User: The target is a DUF1266 domain-containing protein from Selenomonas.

Target sequence: MEVQIQQEICPPPDSLTFADVDSKLLRWIEAEQAIVKVVNGWDCHKDDVQKQRKGRCYLLEKHEAGSRPQLIDQIMSLGSLSPNSVWDMSKAIELATIGYLAGYLTLREALNVSVTAGQRIQKCTSSWENMGMAYLRYLKTFEGNFERLRASEAAFEQLRNSSDSPYKAVPFEMELKKTW

Starting nanobody, numbered sequentially along the chain: EVQLVESGGGLVQPGGSLRLSCAASGRIVSSSPMAWYRQAPGKGRELVAGIRISGKTKYADSVKGRFTISRDNAKNTLYLQMNSLRPEDTAVYYCVAAHPGWGFSIDFKERSFAYWGQGTLVTVSS

Predicted starting complex, target first:
């Protein structure tokens, strides 16, 4: 029997704040997660009070990650099993980003995952467009719903073409390094 | 790379019991949905039993009440206890796992499983 208490560990206290992090790195991470956000309809910037609940619902519903230990196990599995896969590193970034919003990860933990995953992605592909296309190939391989696939392709095209696109805010090739 | 290695297959008489084990690499057992599939001679693959990350289980109607899927996350091992075996249960049994972090639905469709073991033969015969 899986005992909920044994799988739930609170994140440690977090002294790191967004002010401690380079703003260009934060924009890079936002661009990195953009395809996942637009394809899944995730919009968390409007709703600060409910972000944790929305994040927890998303992780439980989409990933069966109902606790910090379950989420960490998935992130670690992605990192150890497929360290050179754009798809797996994009998923690790998704899990880390939403895991922070859900209150399962500290900012430090989420950024450590995102920087490591980003560095691996940079070795495997050459542009925001190629990264986004790799994500869509994953969906096409494993998602059988053509209407959702078409909607996802349309969302990606809008992401690429928007004048406000995160892809236009920062070069893909930017050096990623931790300042914390 | 995920590796799944089944063991425990063999010849057993009708009404007998057998326990299949699947040794997995990495943290796959705790981090992904897993299942047992089987393929009888001349037939397609079919779901036997599945287990979600949460531990919730699903069984094919033909095995419900006779088979039990379980796992040991600490040993990274998946099990299938098969009781009251029938000749119709004769098949190659496959341990299967979804890729970690794919966020699968709970239906255990064949295409959702990225990793397949080599299979272990179960023969139920006099």
């Amino acid at each position: 029997m899986e005992v909920q208490i044994q799988q739930e560990i609170c994140p440690p206290p977090d002294s790191l704040t967004f002010a401690d992090v380079d703003s260009k790195l934060l924009r890079w991470i936002e661009a990195e997660q953009a395809i996942v956000k637009v394809v899944n309809g995730w919009d968390c910037h409007k709703d600060d009070v409910q972000k944790q609940r929305k994040g927890r619902c998303y992780l439980l519903e989409k990933h069966e990650a109902g606790s910090r230990p379950q989420l960490i196990d998935q992130i670690m599995s992605l990192g150890s099993l497929s360290p050179n896969s754009v798809w797996d590193m994009s998923k690790a970034i998704e899990l880390a980003t939403i895991g922070y919003l859900a209150g399962y990860l500290t900012l430090r933990e989420a950024l450590n995952v995102s920087v490591t995953a980003g560095q691996r992605i940079q070795k495997c592909t050459s542009s925001w467009e190629n990264m986004g296309m790799a994500y869509l190939r994953y969906l096409k391989t494993f998602e059988g719903n053509f209407e959702r696939l078409r909607a996802s392709e349309a969302a990606f095209e809008q992401l690429r073409n928007s004048s406000d696109s995160p892809y236009k805010a920062v070069p893909f090739e930017m050096e990623l390094k931790k300042t914390w | 790379e995920v590796q799944l290695v089944e063991s425990g297959g063999g010849l057993v008489q009708p009404g007998g019991s057998l326990r299949l084990s699947c040794a997995a690499s990495g943290r796959i057992v705790s981090s992904s949905p897993m299942a047992w599939y089987r393929q009888a001679p001349g037939k397609g693959r079919e779901l036997v039993a599945g287990i979600r990350i949460s531990g919730k289980t699903k069984y094919a109607d033909s095995v419900k009440g006779r088979f039990t899927i379980s796992r040991d996350n600490a040993k990274n091992t998946l099990y299938l206890q098969m009781n009251s075996l029938r000749p119709e249960d004769t098949a190659v049994y496959y341990c299967v796992a979804a890729h970690p972090g794919w966020g699968f639905s709970i239906d255990f469709k064949e295409r959702s499983f990225a990793y397949w073991g080599q299979g272990t033969l179960v023969t139920v015969s006099s």

The structures and the effect of every swap are inferred from computational predictions rather than measured.

What does S31R+S54K+G103S do?

Advisor: Predicted affinity decreases sharply, and the variant cannot be placed reliably on the target. In the starting binder, Ser31 of CDR1 rests against target Asp73 and Gln74 and hydrogen-bonds to Ser77, while binder Ser54 and Gly103 only graze the surface. Arginine may be too large for position 31, but the swaps cannot be judged separately. The start remains the running best.

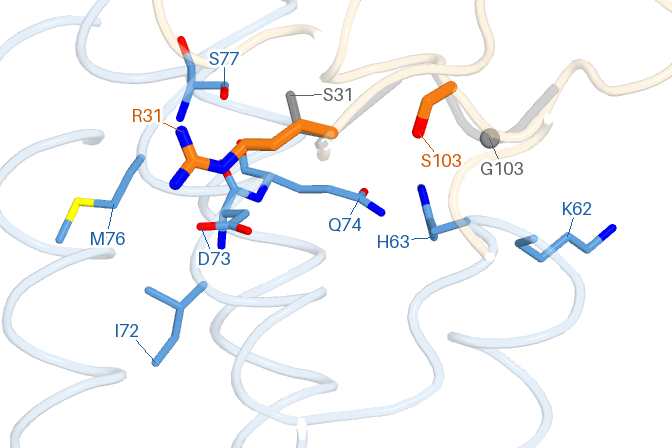
S31R and G103S laid onto the earlier pose near target Lys62, His63, Asp73 and Ser77, with old side chains gray, new ones orange and target residues blue. Only one of the repeated predictions is pictured each time, with dashes for its possible hydrogen bonds; a bond that most other predictions lack is treated as absent in the text.

User: What about G103A?

Advisor: The calculation is indifferent, so glycine stays. In CDR3, Gly103 brushes target Lys62 and His63, and alanine brushes only Lys62. Binder Gly101 loses its backbone hydrogen bond to target His63 while binder Ser54 gains one to target Glu64, possibly an even trade.

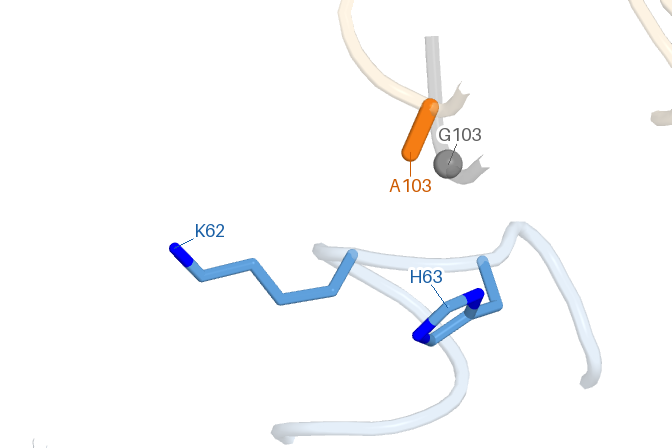
G103A beside target Lys62 and His63.

User: And S30G?

Advisor: Predicted affinity is about the same. The hydrogen bond from CDR1's Ser30 to target Asp73 disappears, and binder Arg27 gains a backbone hydrogen bond to target Ser77. The serine's bond seems dispensable, though the swap is not kept.

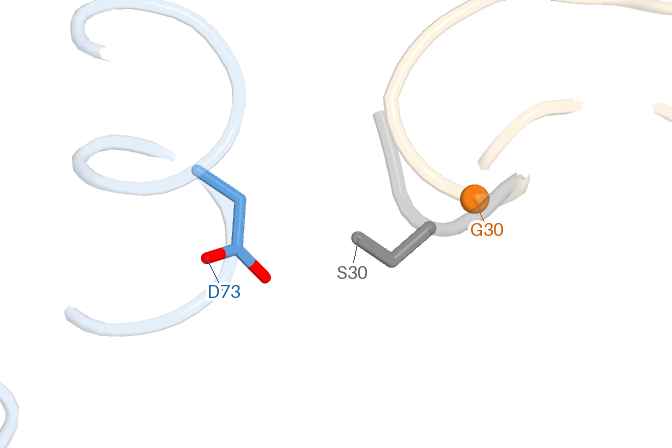
S30G beside target Asp73.

User: How does S54R fare?

Advisor: Predicted affinity increases, making this the running best. Ser54 in CDR2 hardly reaches target Glu64. Arginine lies against target Leu60 and Glu64, with a backbone hydrogen bond to Glu64 and a hydrogen bond to Gln70. Its length and polar tip probably suit this mixed greasy and polar patch. Binder Trp102 also gains a hydrogen bond to target Asp88.

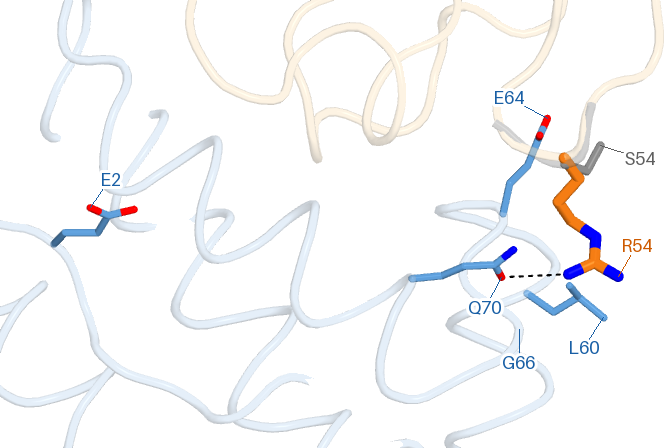
S54R among target Leu60, Glu64, Gly66 and Gln70.

User: What happens with A114S?

Advisor: The computed result hardly moves. Neither alanine nor serine at this CDR3 position holds a lasting contact with the target, so the added hydroxyl apparently finds no partner there. The running best still carries only S54R.

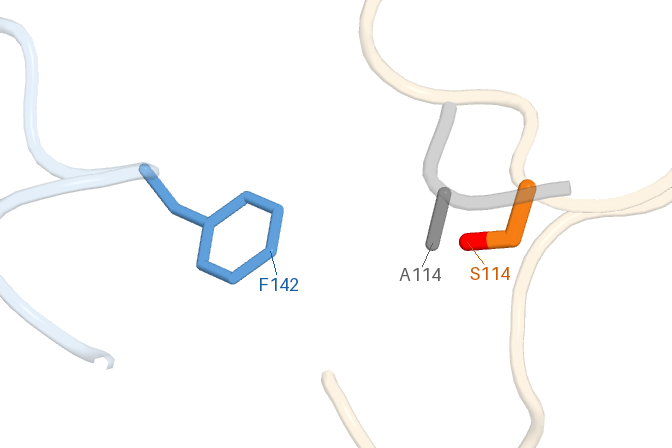
A114S with target Phe142.

User: What does S31K do?

Advisor: It is strongly disfavored by the calculation and is dropped. No dependable binding pose emerges. Because this swap comes alone, it suggests that a long, charged side chain cannot fit where binder Ser31 meets target Asp73, Gln74 and Ser77, even with an acidic neighbor available.

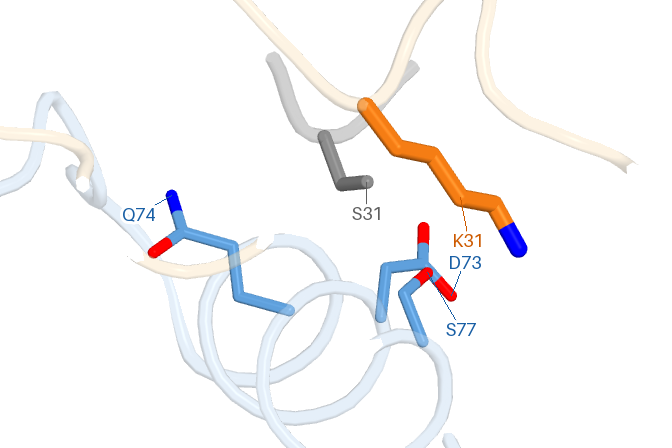
S31K beside target Asp73, Gln74 and Ser77.

User: How about F104S+K109R+A114H?

Advisor: Predicted affinity increases greatly, and all three CDR3 swaps join the running best. Binder Phe104 only skims target Phe142, whereas Ser104 sits against target Lys62, hydrogen-bonds to the backbone of Glu61 and pairs backbone to backbone with Lys62. A small polar residue may let the loop approach this helix closely.

Binder His114 rests on target Phe142, where alanine had no stable contact, and position 109 goes from no stable contact to grazing target Gly144. Elsewhere, binder Pro100 gains packing with target Leu78, and binder Trp102 with target Tyr138 and Leu139, although the hydrogen bonds from Gly101 to target His63 and from Trp102 to target Asp88 are lost. No single swap can take the credit.

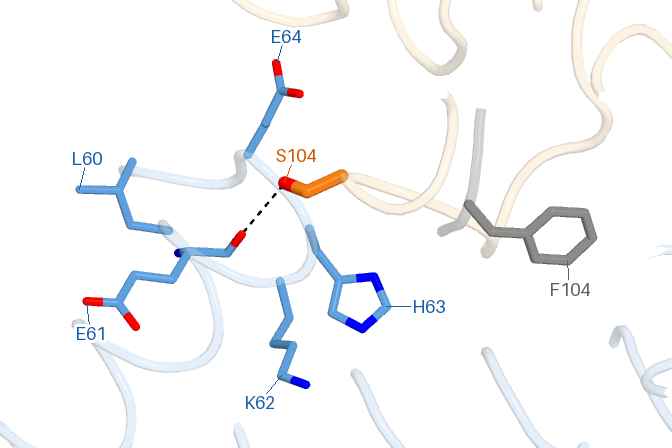
F104S, with the old binder laid onto the new pose, beside target Leu60 through Glu64.

User: What comes of R54N+H99I+P100F?

Advisor: This variant is computed to be highly unfavorable and is set aside, with its pose uncertain. It replaces binder Arg54 along with CDR3's His99, which hydrogen-bonds to target Asp88, and Pro100, which nestles against target Ser77, Leu78 and Leu81. Shorter reach, a lost polar group or a bulky ring in place of rigid proline could each be responsible.

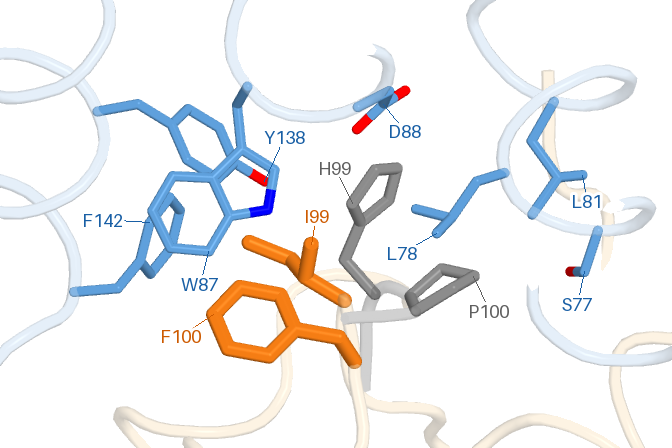
H99I and P100F laid onto the earlier pose near target Leu78, Leu81, Trp87 and Asp88.

User: And R27G?

Advisor: Predicted affinity decreases steeply, so arginine stays. Arg27 in CDR1 forms a salt bridge with target Asp73 and lies along Met76 and Ser77, while the glycine variant has no trustworthy pose. Losing both charge and packing is the likely cause, and glycine may also loosen the loop.

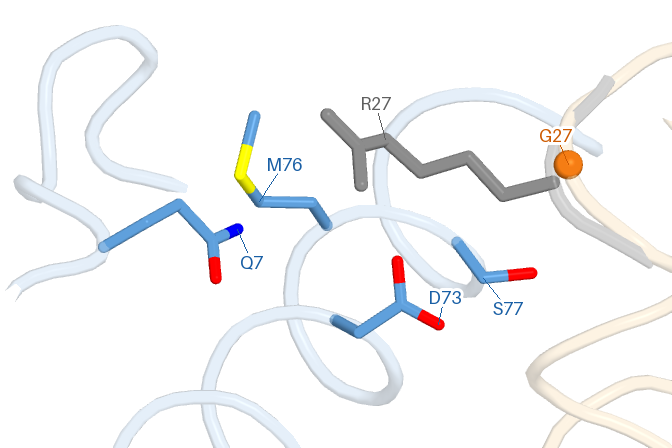
R27G laid onto the earlier pose near target Asp73, Met76 and Ser77.

User: What about S31T?

Advisor: The calculation favors it, and it enters the running best. Threonine keeps serine's hydrogen bond to target Ser77 and extends the packing from Gln74 alone to Asp73 and Ser77 too. Binder Arg27 adds a backbone hydrogen bond to target Ser77. The site seems to have room for an extra methyl group beside the hydroxyl, though not for lysine.

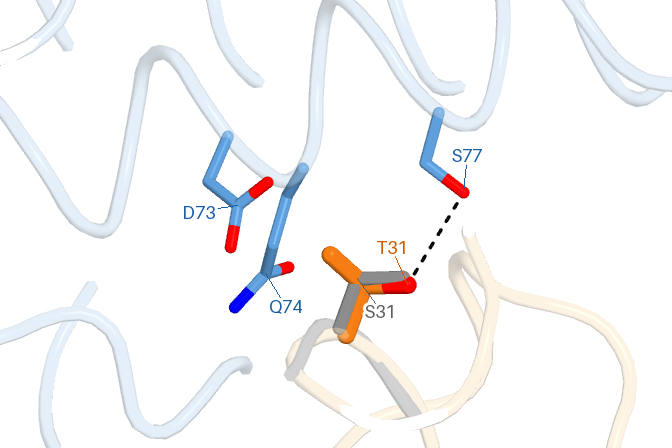
S31T beside target Asp73, Gln74 and Ser77.

User: How does W102S do?

Advisor: It is heavily disfavored by the calculation and is not kept. Trp102 in CDR3 spans a hydrophobic patch of target Trp87, Tyr138, Leu139 and Phe142, of which serine retains only Phe142. Binder His99 shifts from target Trp87 to Tyr138, and binder Arg27 loses its backbone bond to target Ser77. A polar hydroxyl may be a poor match for this patch.

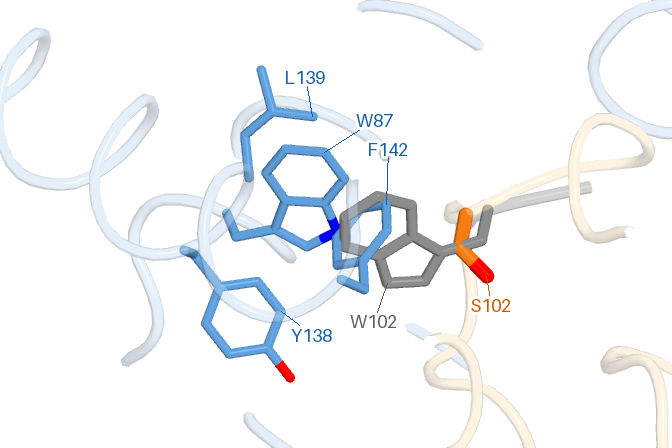
W102S among target Trp87, Tyr138, Leu139 and Phe142.

User: What does R27Y+T31H+R52F give?

Advisor: A large decrease in predicted affinity, with no reliable placement, leaves the running best unchanged. The swaps remove the charges behind the salt bridges from binder Arg27 to target Asp73 and from CDR2's Arg52 to target Glu64. They also put a ring where binder Thr31 fits closely. Any of these could contribute.

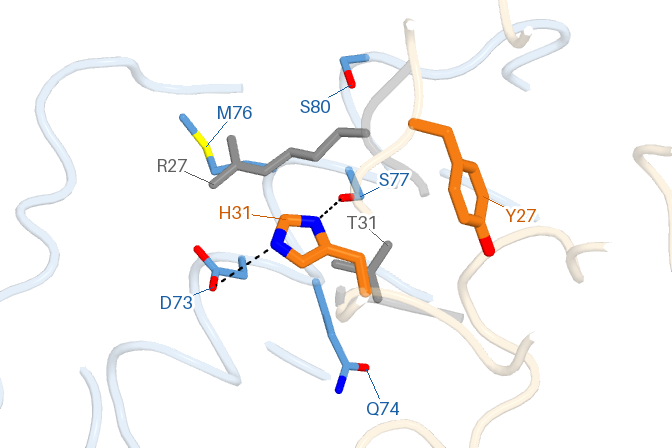
R27Y and T31H near target Asp73, Gln74, Met76 and Ser77.

User: And G26R+T31L+S112R?

Advisor: The combination is computed to be very unfavorable and is discarded. In CDR1, Arg26 leans on target Leu81, which glycine only grazed, and hydrogen-bonds to the backbone of Ser80. In CDR3, Arg112 replaces an unengaged serine, bonding to the backbone of target Phe142 and forming a salt bridge with Glu143, though close to the like charge of target Arg148.

Meanwhile, binder Leu31 touches only target Asp73 and lacks threonine's hydrogen bond, and binder Arg27 loses its hold on target Met76 and Ser77. That disruption may outweigh the new contacts, but no swap is isolated.

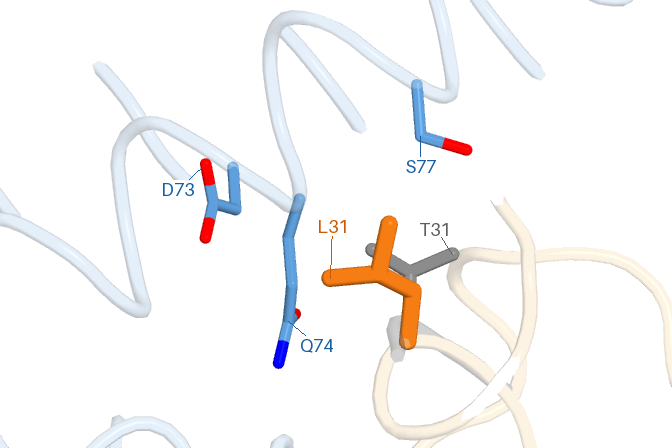
T31L beside target Asp73, Gln74 and Ser77.

User: What happens with W102G?

Advisor: Predicted affinity is essentially unchanged, and tryptophan stays. Glycine gives up the ring's broad packing and merely brushes target Trp87 and Phe142. However, binder His99 moves onto target Tyr138, binder Pro100 gains a backbone hydrogen bond to target Trp87, and binder Ile106 meets target Phe142. Glycine's flexibility may let the loop compensate in a way serine does not, so losing the ring cannot alone explain W102S.

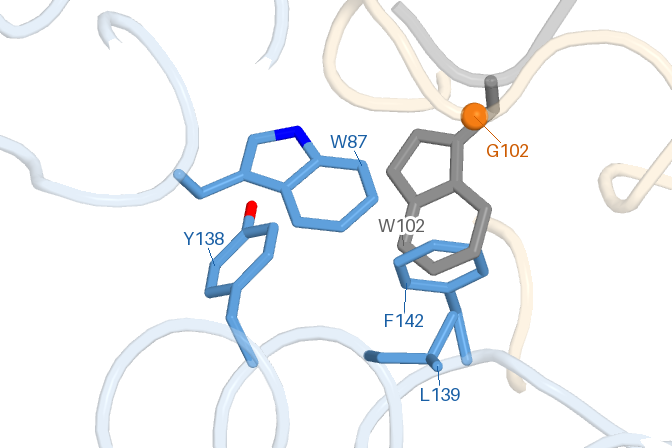
W102G among target Trp87, Tyr138, Leu139 and Phe142.

User: How about G103W?

Advisor: The calculation strongly disfavors it, so Gly103 remains. Where glycine skims target Lys62 through Glu64, tryptophan presses against His63, Gln74, Leu78 and Leu95. Yet binder Val2 loses target Leu81, binder Trp102 loses target Tyr138, and binder Ser104 loses its bond to target Glu61. Since alanine is tolerated in an earlier variant, the much larger ring probably displaces the binder.

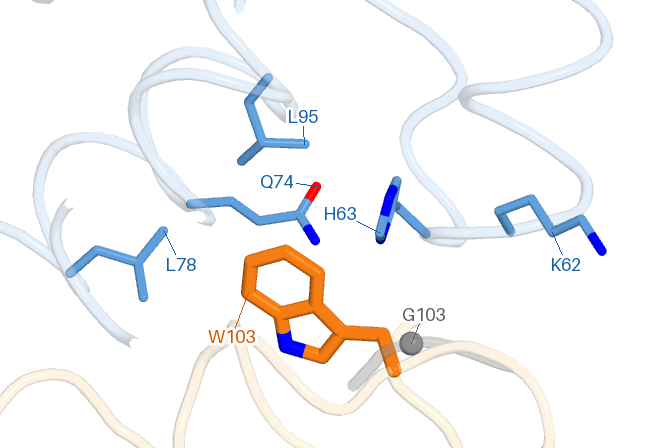
G103W among target His63, Gln74, Leu78 and Leu95.

User: What does I53Y do?

Advisor: Predicted affinity decreases greatly, and the swap is not adopted. Tyrosine keeps isoleucine's packing and backbone hydrogen bond with target Glu64. Its CDR2 neighbor Arg54, however, loses its packing against target Leu60 and Glu64 and its backbone bond to Glu64. The bigger residue seems to disturb that arginine, at a cost that new contacts elsewhere do not repay.

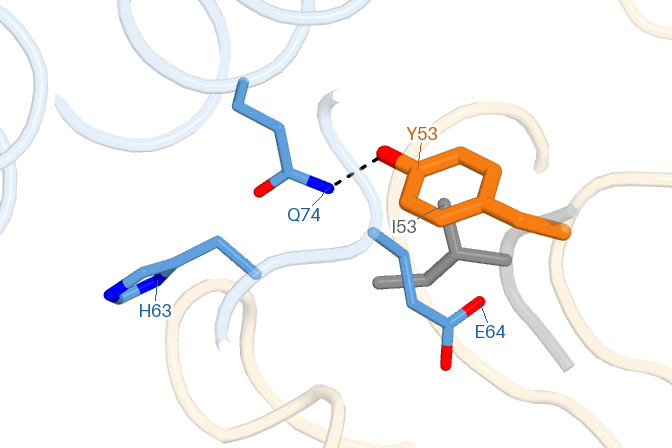
I53Y near target His63, Glu64 and Gln74.

User: And S112P?

Advisor: It is computed to be strongly unfavorable, so serine stays. Binder Ser112 has no persistent target contact, proline just grazes target Phe142, and binder Ser104 loses its packing with target Lys62. These small changes do not explain so large an effect. Proline might restrict the shape of CDR3.

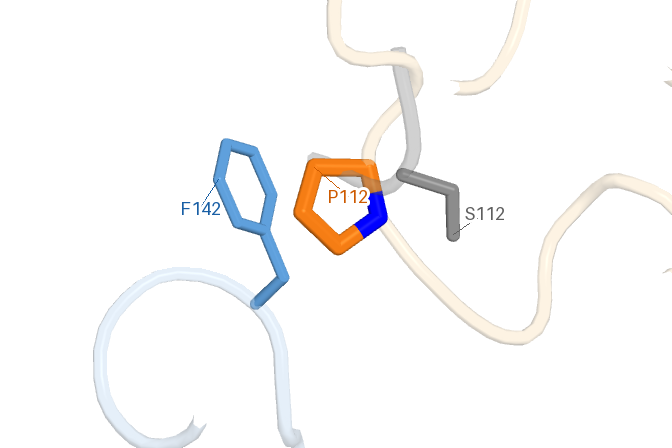
S112P with target Phe142.

User: Which design is best overall?

Advisor: It carries S31T+S54R+F104S+K109R+A114H, and its predicted affinity is far above that of the start, with a confidently modelled interface.

Its sequence is: EVQLVESGGGLVQPGGSLRLSCAASGRIVSTSPMAWYRQAPGKGRELVAGIRIRGKTKYADSVKGRFTISRDNAKNTLYLQMNSLRPEDTAVYYCVAAHPGWGSSIDFRERSFHYWGQGTLVTVSS

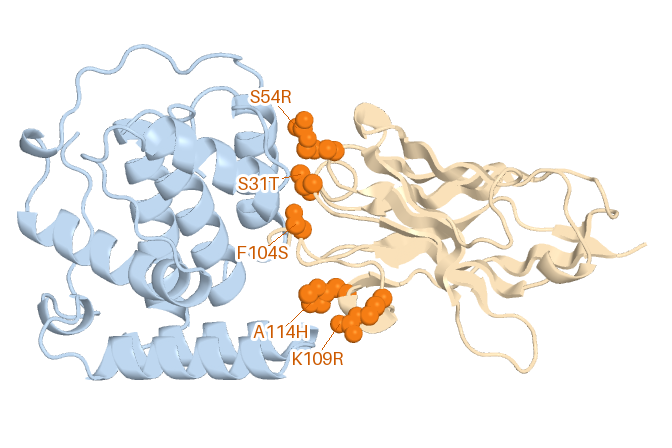
The whole final complex, with the target pale blue, the binder pale orange and side chains that differ from the start as orange spheres.

User: What does this target want from a binder?

Advisor: Along the target helix bearing Asp73 and Ser77, the predictions favor arginine at binder position 27 for charge and packing, and a small hydroxyl side chain at 31, preferably threonine. Around target Glu64, they favor binder Arg54 with isoleucine rather than tyrosine at 53. Binder Arg52 adds a salt bridge there, though it is never varied alone.

In CDR3, the favored design sets His99 against target Asp88, Pro100 against target Leu78 and Leu81, and Trp102 on the hydrophobic patch, where glycine is tolerated but serine is not. Binder Ser104, bonding to the target backbone, and His114, meeting target Tyr138 and Phe142, are supported as a set with binder Arg109.

The predictions argue against long or bulky residues at binder position 31, glycine at 27, tryptophan at 103 and proline at 112. They tend to disfavor added bulk that costs existing contacts, however good the new ones look.